Mutating a minibinder against a Tox-PL-2 domain-containing protein

The binder covers a surface made mostly of loops on its target, a Tox-PL-2 domain-containing protein from Capnocytophaga. One side of this surface is rich in isoleucine, with an asparagine among the hydrophobic side chains. The other is a short helical stretch that presents a phenylalanine and a tyrosine beside charged residues. Every structure and binding effect described here is a computational prediction, with no measurement behind it.

Target sequence: MFDSNIQVDVFGLDCNTIEKVRELVDKIPDEDKAIFKCKDFAEKLKSLMKEAGITGKHIQIQNVIAPNIISKKNGIIGKNKFHEAIEIDSIVFDNLETKGVKLDNWLDDIDFHFNNKYKTQYINILEW

Starting sequence of the 70-residue minibinder: SMTKAEKKQQIAQQMLDLLDEMKARFERADEKYGSPVLLQREIDAVKADFQARFNALNAEFMEVEKWPDN

Modelled complex:
Amino acid sequence: MFDSNIQVDVFGLDCNTIEKVRELVDKIPDEDKAIFKCKDFAEKLKSLMKEAGITGKHIQIQNVIAPNIISKKNGIIGKNKFHEAIEIDSIVFDNLETKGVKLDNWLDDIDFHFNNKYKTQYINILEW
Amino acid sequence: SMTKAEKKQQIAQQMLDLLDEMKARFERADEKYGSPVLLQREIDAVKADFQARFNALNAEFMEVEKWPDN
């Protein structure tokens, strides 16, 4: 069953790949999963994913009217204008959502679509 | 008496309330101004008005971050 048309292990942006990313997140120290550690968490997860040959997106939310990023779920999650995360297959991992959450729910938690409409918040995405 | 954690939560709630007020101002501006130029002028004024208020809450938050843990 190893013909060229069946490469599940190689092409996985499926549940096996998400489980692999969760295993990589478990290797990240708890100190990098603390509040305000979003950049440290994202950089470490990105590095681990690159080593494992897993591609994804590095997301940065930027607030332009204040240094704070406010989460409905977690309160003040940013204090230097930015919040960062890793996205793969529409699942977002950050320092506070270490099991992953759907991208749409992650954006809704910070009210991104409203804030972006009025240009008080922007998103930057860097793929690897 | 209010702990560090309780005060930080209070400030976070104040920031959420301020965001709601700003959003209502943006929505009213959209309803009021048909001209793109006049709308953008009002949006910019709302941003300026609320920037000082957010900065004051952030300064308070940063001061509370220096409190001892209770």

The binder lays two helices across this surface. On helix 1, M15, L16 and L19 gather around target I70, while K23, F26 and D30 face the region of target F114 and Y118. On helix 2, K47, Q51 and F54 surround target I65, N58 hydrogen-bonds to target N68, and F61 rests against target F36 and I76. Each trial is compared with the parent sequence, meaning the best design so far.

Trial 1 combines I11H on helix 1 with Q51L on helix 2. Once these mutations are made, the binder is predicted to grip the target more loosely than the parent sequence does. I11 only grazes target I76, and histidine finds no lasting contact. Leucine at 51 still lies against target I65, but gives up glutamine's ability to hydrogen-bond. Elsewhere, binder E65 loses its salt bridge to target K79. Either mutation could be responsible, and neither is kept.

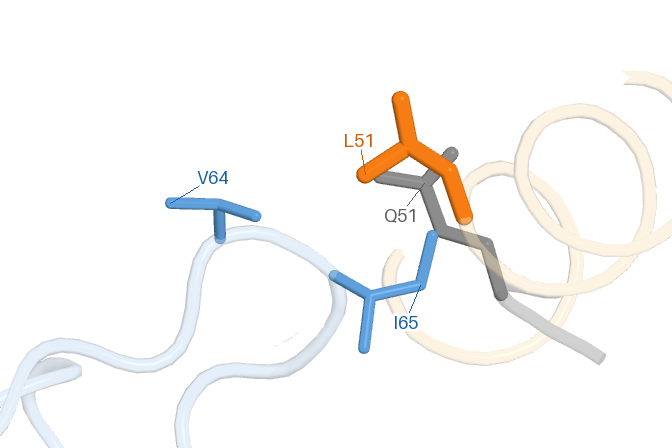
Q51L beside target V64 and I65, with the old side chain in gray, the new one in orange and target residues in blue. Throughout, dashed lines are the polar contacts of just the one model drawn; the discussion ignores those that don't recur across predictions.

Trial 2 makes Q51W and F61Y, both on helix 2. For predicted binding, the pair is detrimental. Tryptophan keeps the contact with target I65, although binder M22 loses its own. Tyrosine at 61 stays on target I76 but no longer reaches F36. Added bulk or a hydroxyl may sit poorly on these hydrophobic patches, and the parent sequence stands.

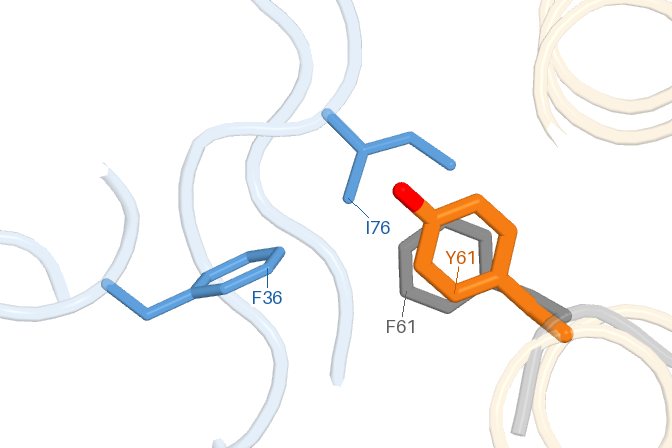
F61Y with target F36 and I76.

Trial 3 brings D30E on helix 1 and F54L on helix 2, and is flagged as probably binding more tightly than the parent sequence. Glutamate keeps aspartate's hydrogen bond to target Y118, and leucine covers target I65 and A66 as phenylalanine does. Further away, binder A12 gains target G75 and binder L16 gains target K72. A smaller side chain at 54 may let the helices settle differently, though this trial cannot divide the credit. Both mutations enter the parent sequence.

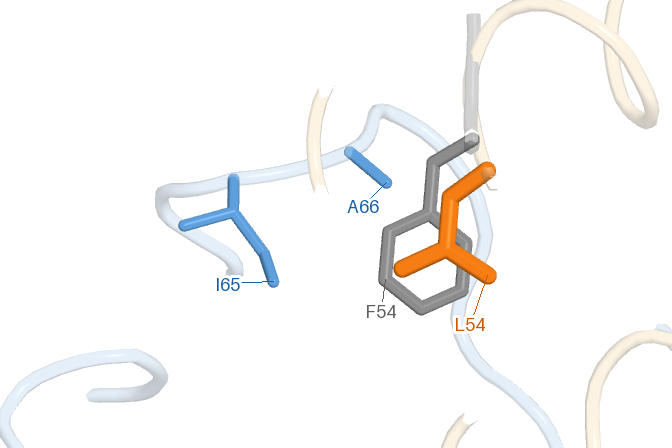
F54L with target I65 and A66.

Trial 4 makes L16K and K23T on helix 1. As for this pair, the binder ends up with far worse predicted binding. Lysine at 16 only skims target I70 and K72, where leucine sits snugly, and it brings a positive charge near that target lysine. Threonine at 23 loses the salt bridge to target D111 and hardly reaches F114. A new salt bridge from binder E30 to target K117 does not compensate, and both mutations are dropped.

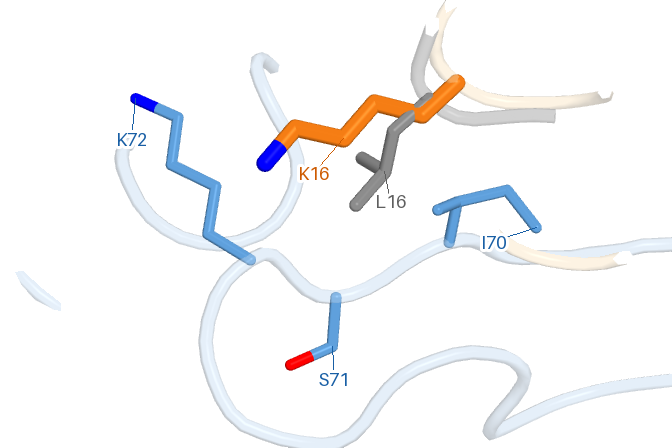
L16K with target I70, S71 and K72.

Trial 5 makes M15L on helix 1. For this variant, predicted binding deteriorates sharply. Methionine spans target N68, I70 and I76, whereas leucine misses I70. The neighbouring contacts with target G75 and K72 also disappear. The long, flexible methionine may follow this surface in a way that branched leucine cannot, despite their similar hydrophobicity. M15 stays.

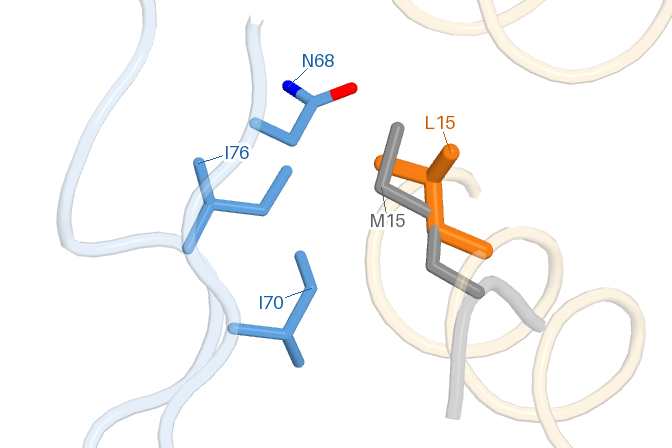
M15L with target N68, I70 and I76.

Trial 6 makes L16Y. Introduced into the binder, it compromises the predicted affinity. Tyrosine remains against target I70 and adds a hydrogen bond to the backbone of S71, but it leaves K72, and binder A12 leaves target G75. A new hydrogen bond replaces bonds to water, so it may gain too little to pay for disturbed packing. Leucine is retained.

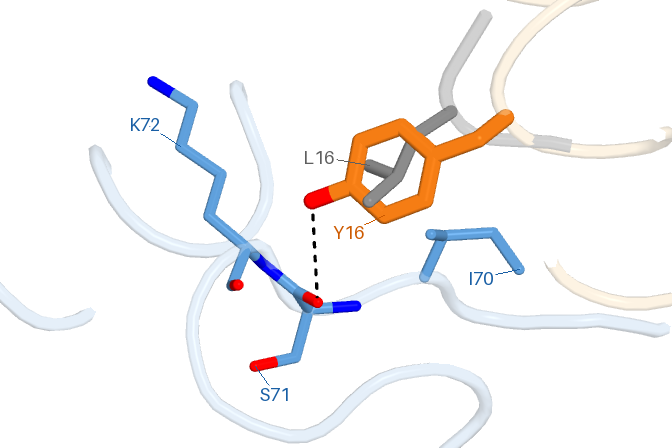
L16Y with target I70, S71 and K72.

Trial 7 pairs K23M with I43L on helix 2. Once they are made, the binder is expected to hold the target about as tightly as the parent sequence does. Methionine cannot form lysine's salt bridge, but it lies along target D111 and F114, while binder E30 pairs with target K117. Leucine at 43 preserves the contact with target Y118. The charge at 23 thus appears replaceable, but with no clear gain the parent sequence is unchanged.

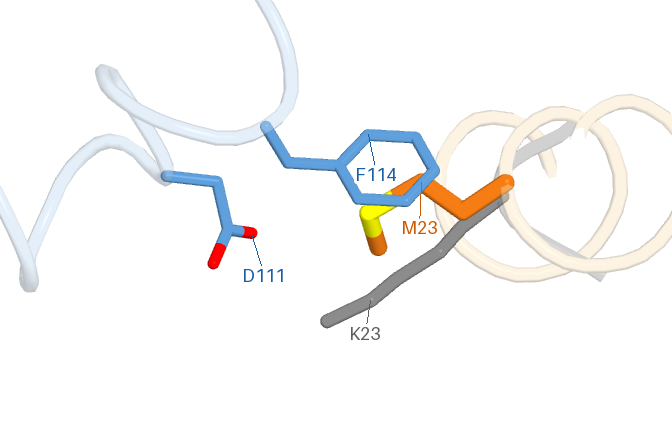
K23M with target D111 and F114.

Trial 8 makes K23V and K47V, one on each helix. For computed binding, they are strongly detrimental. Valine at 23 touches target F114 but loses the salt bridge to D111. Lysine at 47 lays its long chain against target I65 and T120 and hydrogen-bonds to the backbone of Y118, while valine loses the bond and most of that packing. Short side chains seem to lack the reach needed at one or both sites, and neither mutation is kept.

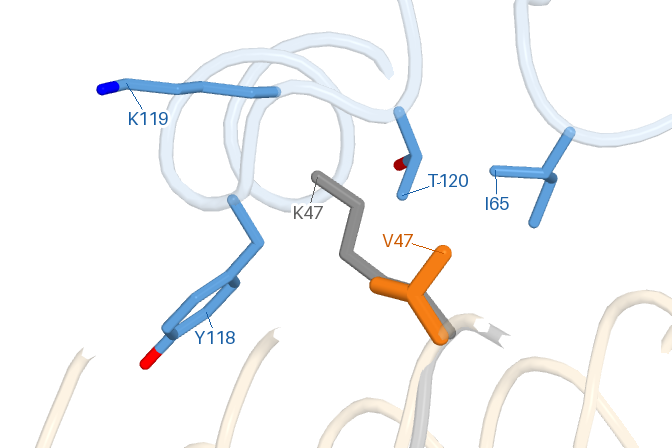
K47V with target I65, Y118, K119 and T120.

Trial 9 combines L16Y with K47R, and the prediction flags much looser binding than in the parent sequence. Tyrosine again bonds to the backbone of target S71, this time keeping I70 and K72. Arginine bonds to the backbone of target Y118 and K119, but leans on K119 in place of I65 and T120. Since L16Y alone costs less, arginine probably adds to the loss even though it conserves the charge. Both are set aside.

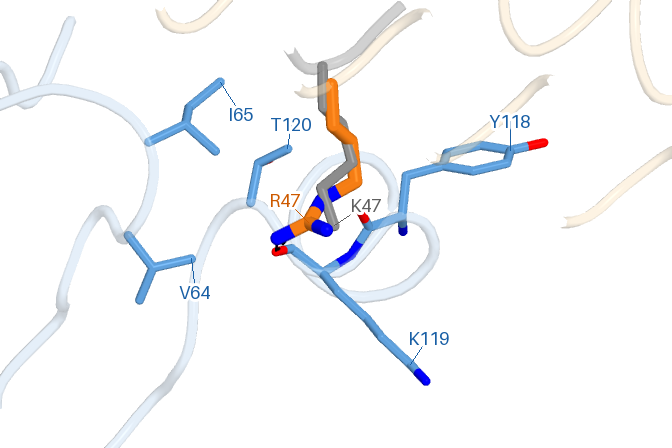
K47R with target V64, I65, Y118, K119 and T120.

Trial 10 makes L54Y. For this variant, modelled binding falls a long way. Tyrosine meets target I65 and A66 just as leucine does, but binder L19, on the other helix, loses target I70. The larger ring and its polar hydroxyl may crowd the place where both helices approach the target. L54 remains.

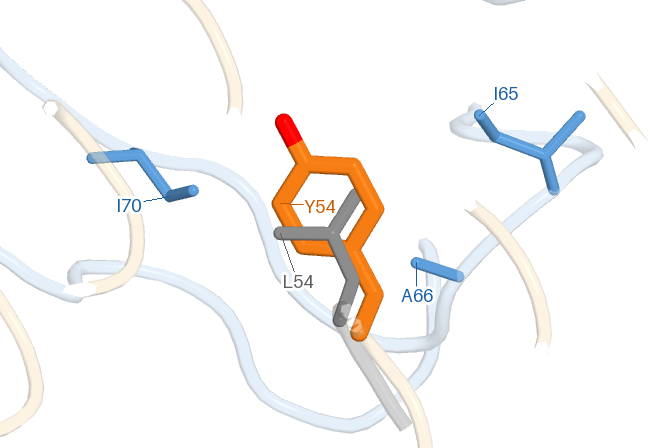
L54Y with target I65, A66 and I70.

Trial 11 makes I43F and N58Y on helix 2. For this double variant, binding is expected to deteriorate. Phenylalanine takes over isoleucine's contact with target Y118. Tyrosine at 58 reaches target P67 and K79 and bonds to the K79 backbone, but gives up asparagine's hydrogen bond to target N68. That exchange is a plausible cause, although a cost from I43F cannot be excluded. Neither goes forward.

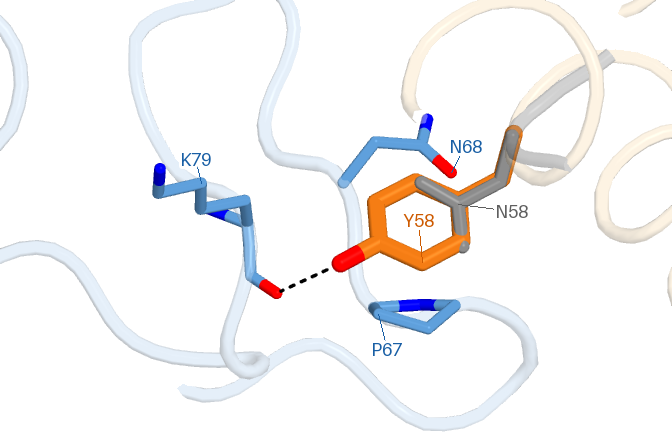
N58Y with target P67, N68 and K79.

Trial 12 pairs Q51K with L54F, which restores the starting residue at 54. Introduced together, they lower the predicted affinity. Lysine keeps glutamine's contact with target I65, and phenylalanine still covers I65 and A66, but binder L16 loses target K72. The result fits a preference for leucine over an aromatic ring at 54, though Q51K may share the blame. The parent sequence holds.

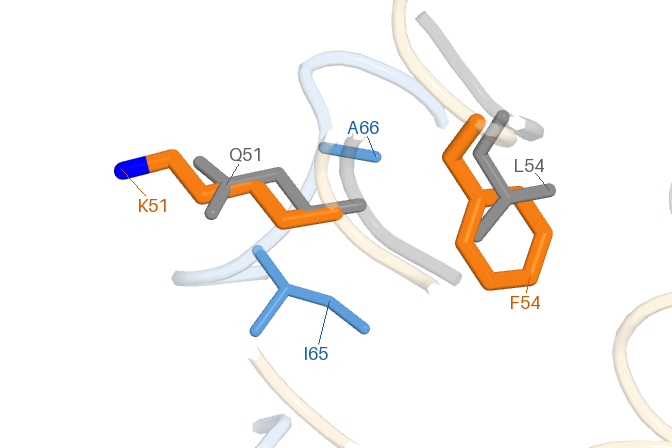
L54F and Q51K with target I65 and A66.

Trial 13 makes L19V on helix 1 and F61Y on helix 2. With these in place, the binder is predicted to grip far more loosely. The shorter valine loses leucine's hold on target I70. Tyrosine touches both target F36 and I76 here, yet binder L54 slips off target I65, and the contacts with target G75 and K72 lapse. The losses spread across both helices and cannot be assigned to one mutation. Both are discarded.

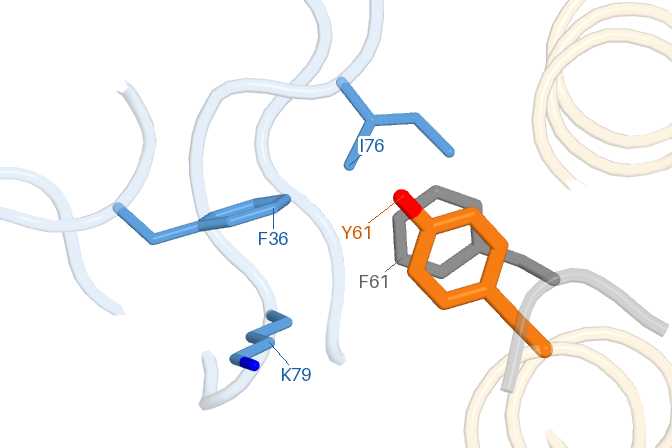
F61Y with target F36, I76 and K79.

Trial 14 makes L16H and N58T. For modelled binding, the combination is highly detrimental. Histidine keeps target I70 and K72 and bonds to the S71 backbone, while threonine keeps the hydrogen bond to target N68 and also touches P67. Binder A12 loses target G75, but the contacts do not explain so large a drop. The parent sequence is retained.

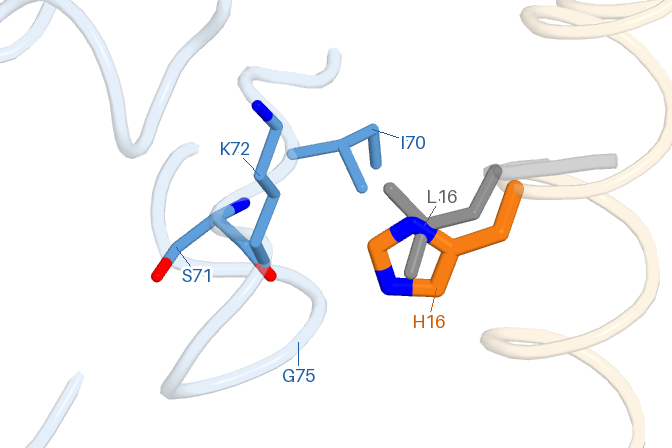
L16H with target I70, S71, K72 and G75.

Trial 15 makes F50I on helix 2, which is flagged as likely to tighten binding in the model. Phenylalanine only brushes target I65, whereas isoleucine settles against it. Binder M22 also shifts from target I65 to T120. A compact, branched side chain seems to suit this spot better than a broad ring, and F50I joins the parent sequence.

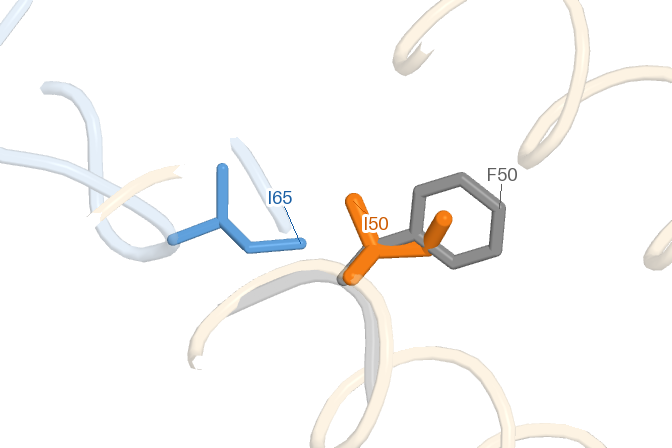
F50I with target I65.

Trial 16 makes K23F and N58S. As for these, the binder ends up with better predicted binding. Phenylalanine trades the salt bridge for broad contact with target D111, F114 and N115, and the small serine preserves the hydrogen bond to target N68. Binder E30 gains a salt bridge to target K117. On the other hand, binder F26 leaves target F114, and binder D20 comes near the like charge of target D111. Neither mutation is tested alone, and both are carried forward.

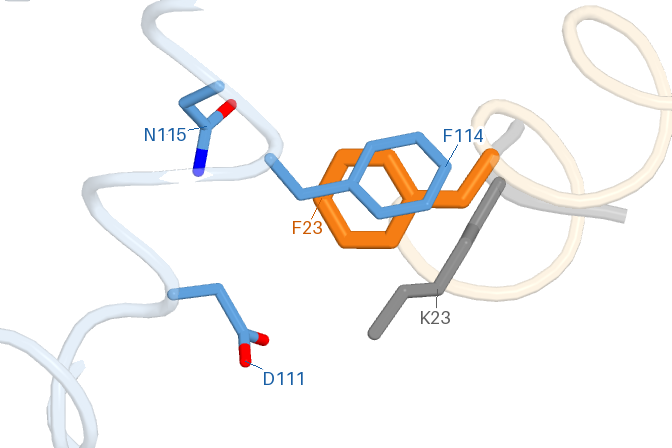
K23F with target D111, F114 and N115.

Trial 17 combines M15L with F23L. For this variant, computed binding deteriorates greatly. Leucine at 23 keeps target D111 and F114 but falls short of N115. Leucine at 15 now touches the same target residues as methionine, including I70, yet the nearby contacts with target G75 and K72 vanish as they do in trial 5. This suggests that methionine's shape matters for how helix 1 sits, although F23L may also contribute. Neither is kept.

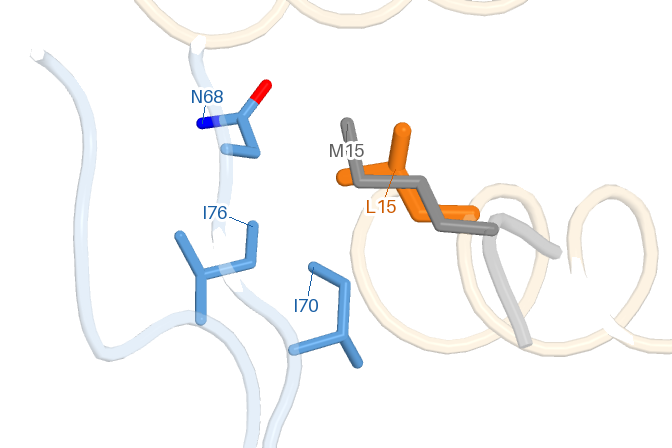
M15L with target N68, I70 and I76.

Trial 18 makes E30D, returning that position to its starting residue. Introduced alone, it leaves the predicted affinity essentially conserved. The shorter aspartate loses the salt bridge to target K117 but still touches and hydrogen-bonds to Y118. The bridge therefore seems to add little, which also points to F54L as the likelier source of the gain in trial 3. The parent sequence keeps E30.

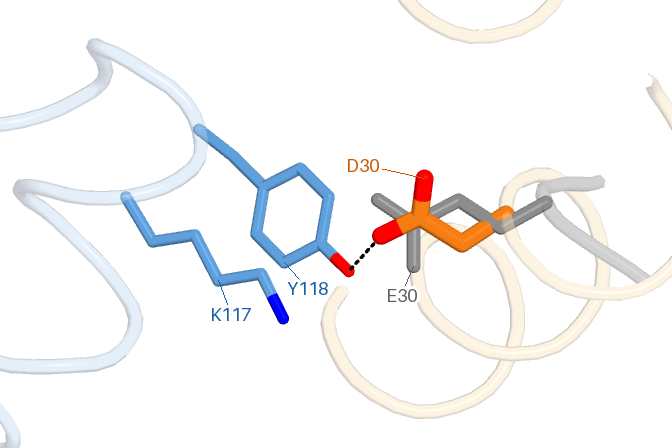
E30D with target K117 and Y118.

Trial 19 makes V37K and S58N on helix 2. Once they are made, the binder is expected to hold the target much more loosely than the parent sequence does. Neither valine nor lysine at 37 has a stable contact with the target. Asparagine at 58 loses serine's hydrogen bond to target N68 and instead lies against I76, bonding to its backbone. Because asparagine does reach N68 in earlier variants, this suggests a shifted pose, to which V37K could contribute indirectly. Both mutations are dropped.

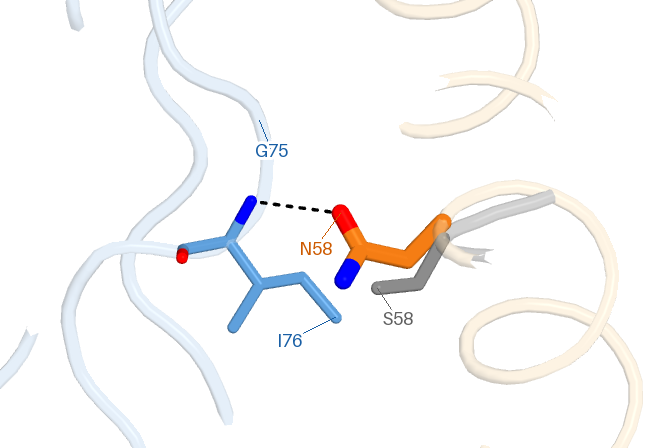
S58N with target G75 and I76, with the old binder laid onto the new pose.

The best design overall is the one from trial 16. It carries K23F, D30E, F50I, F54L and N58S, and it is predicted to bind far better than the starting sequence.

Final sequence: SMTKAEKKQQIAQQMLDLLDEMFARFERAEEKYGSPVLLQREIDAVKADIQARLNALSAEFMEVEKWPDN

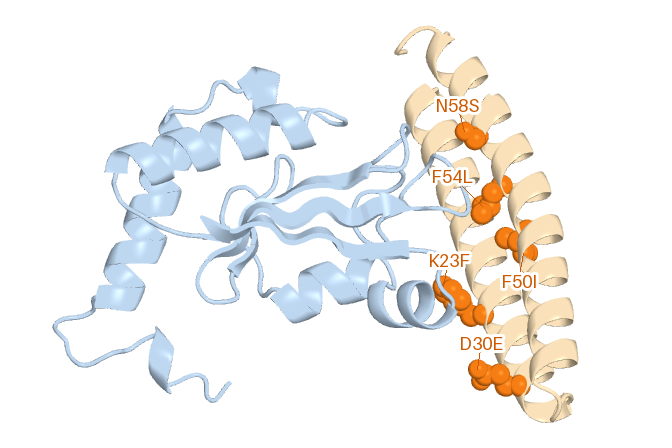
The whole final complex, with the target in pale blue, the binder in pale orange and the side chains that differ from the start as orange spheres.

On the target's isoleucine-rich loops, the predictions favor hydrophobic side chains of closely matched shape. Binder M15 and L16 cover the region of target I70, with A12 beside target G75 and I76, and F61 against target F36 and I76. Near target I65, they favor aliphatic side chains over rings, with leucine at binder position 54 and isoleucine at 50, although the direct contact of I50 does not persist in the final model. Beside target F114, binder position 23 appears to need reach more than charge, and the best design has phenylalanine there.

Among polar binder residues, the predictions favor lysine at 47, which combines packing with a bond to the target Y118 backbone, and glutamine at 51 against target I65. They also favor a small hydrogen-bonding residue, serine, at 58 facing target N68, while either acidic residue serves at 30 beside target Y118.

The clearest changes to avoid are leucine at 15 and tyrosine at 16 or 54, each of which lowers predicted binding on its own. Paired mutations also argue, less firmly, against polar residues at 16, short branched ones at 19 or 23, tyrosine at 61, and the replacements tried at 47 and 51. On this surface, an extra hydrogen bond or salt bridge seldom makes up for a poorer fit in the predictions.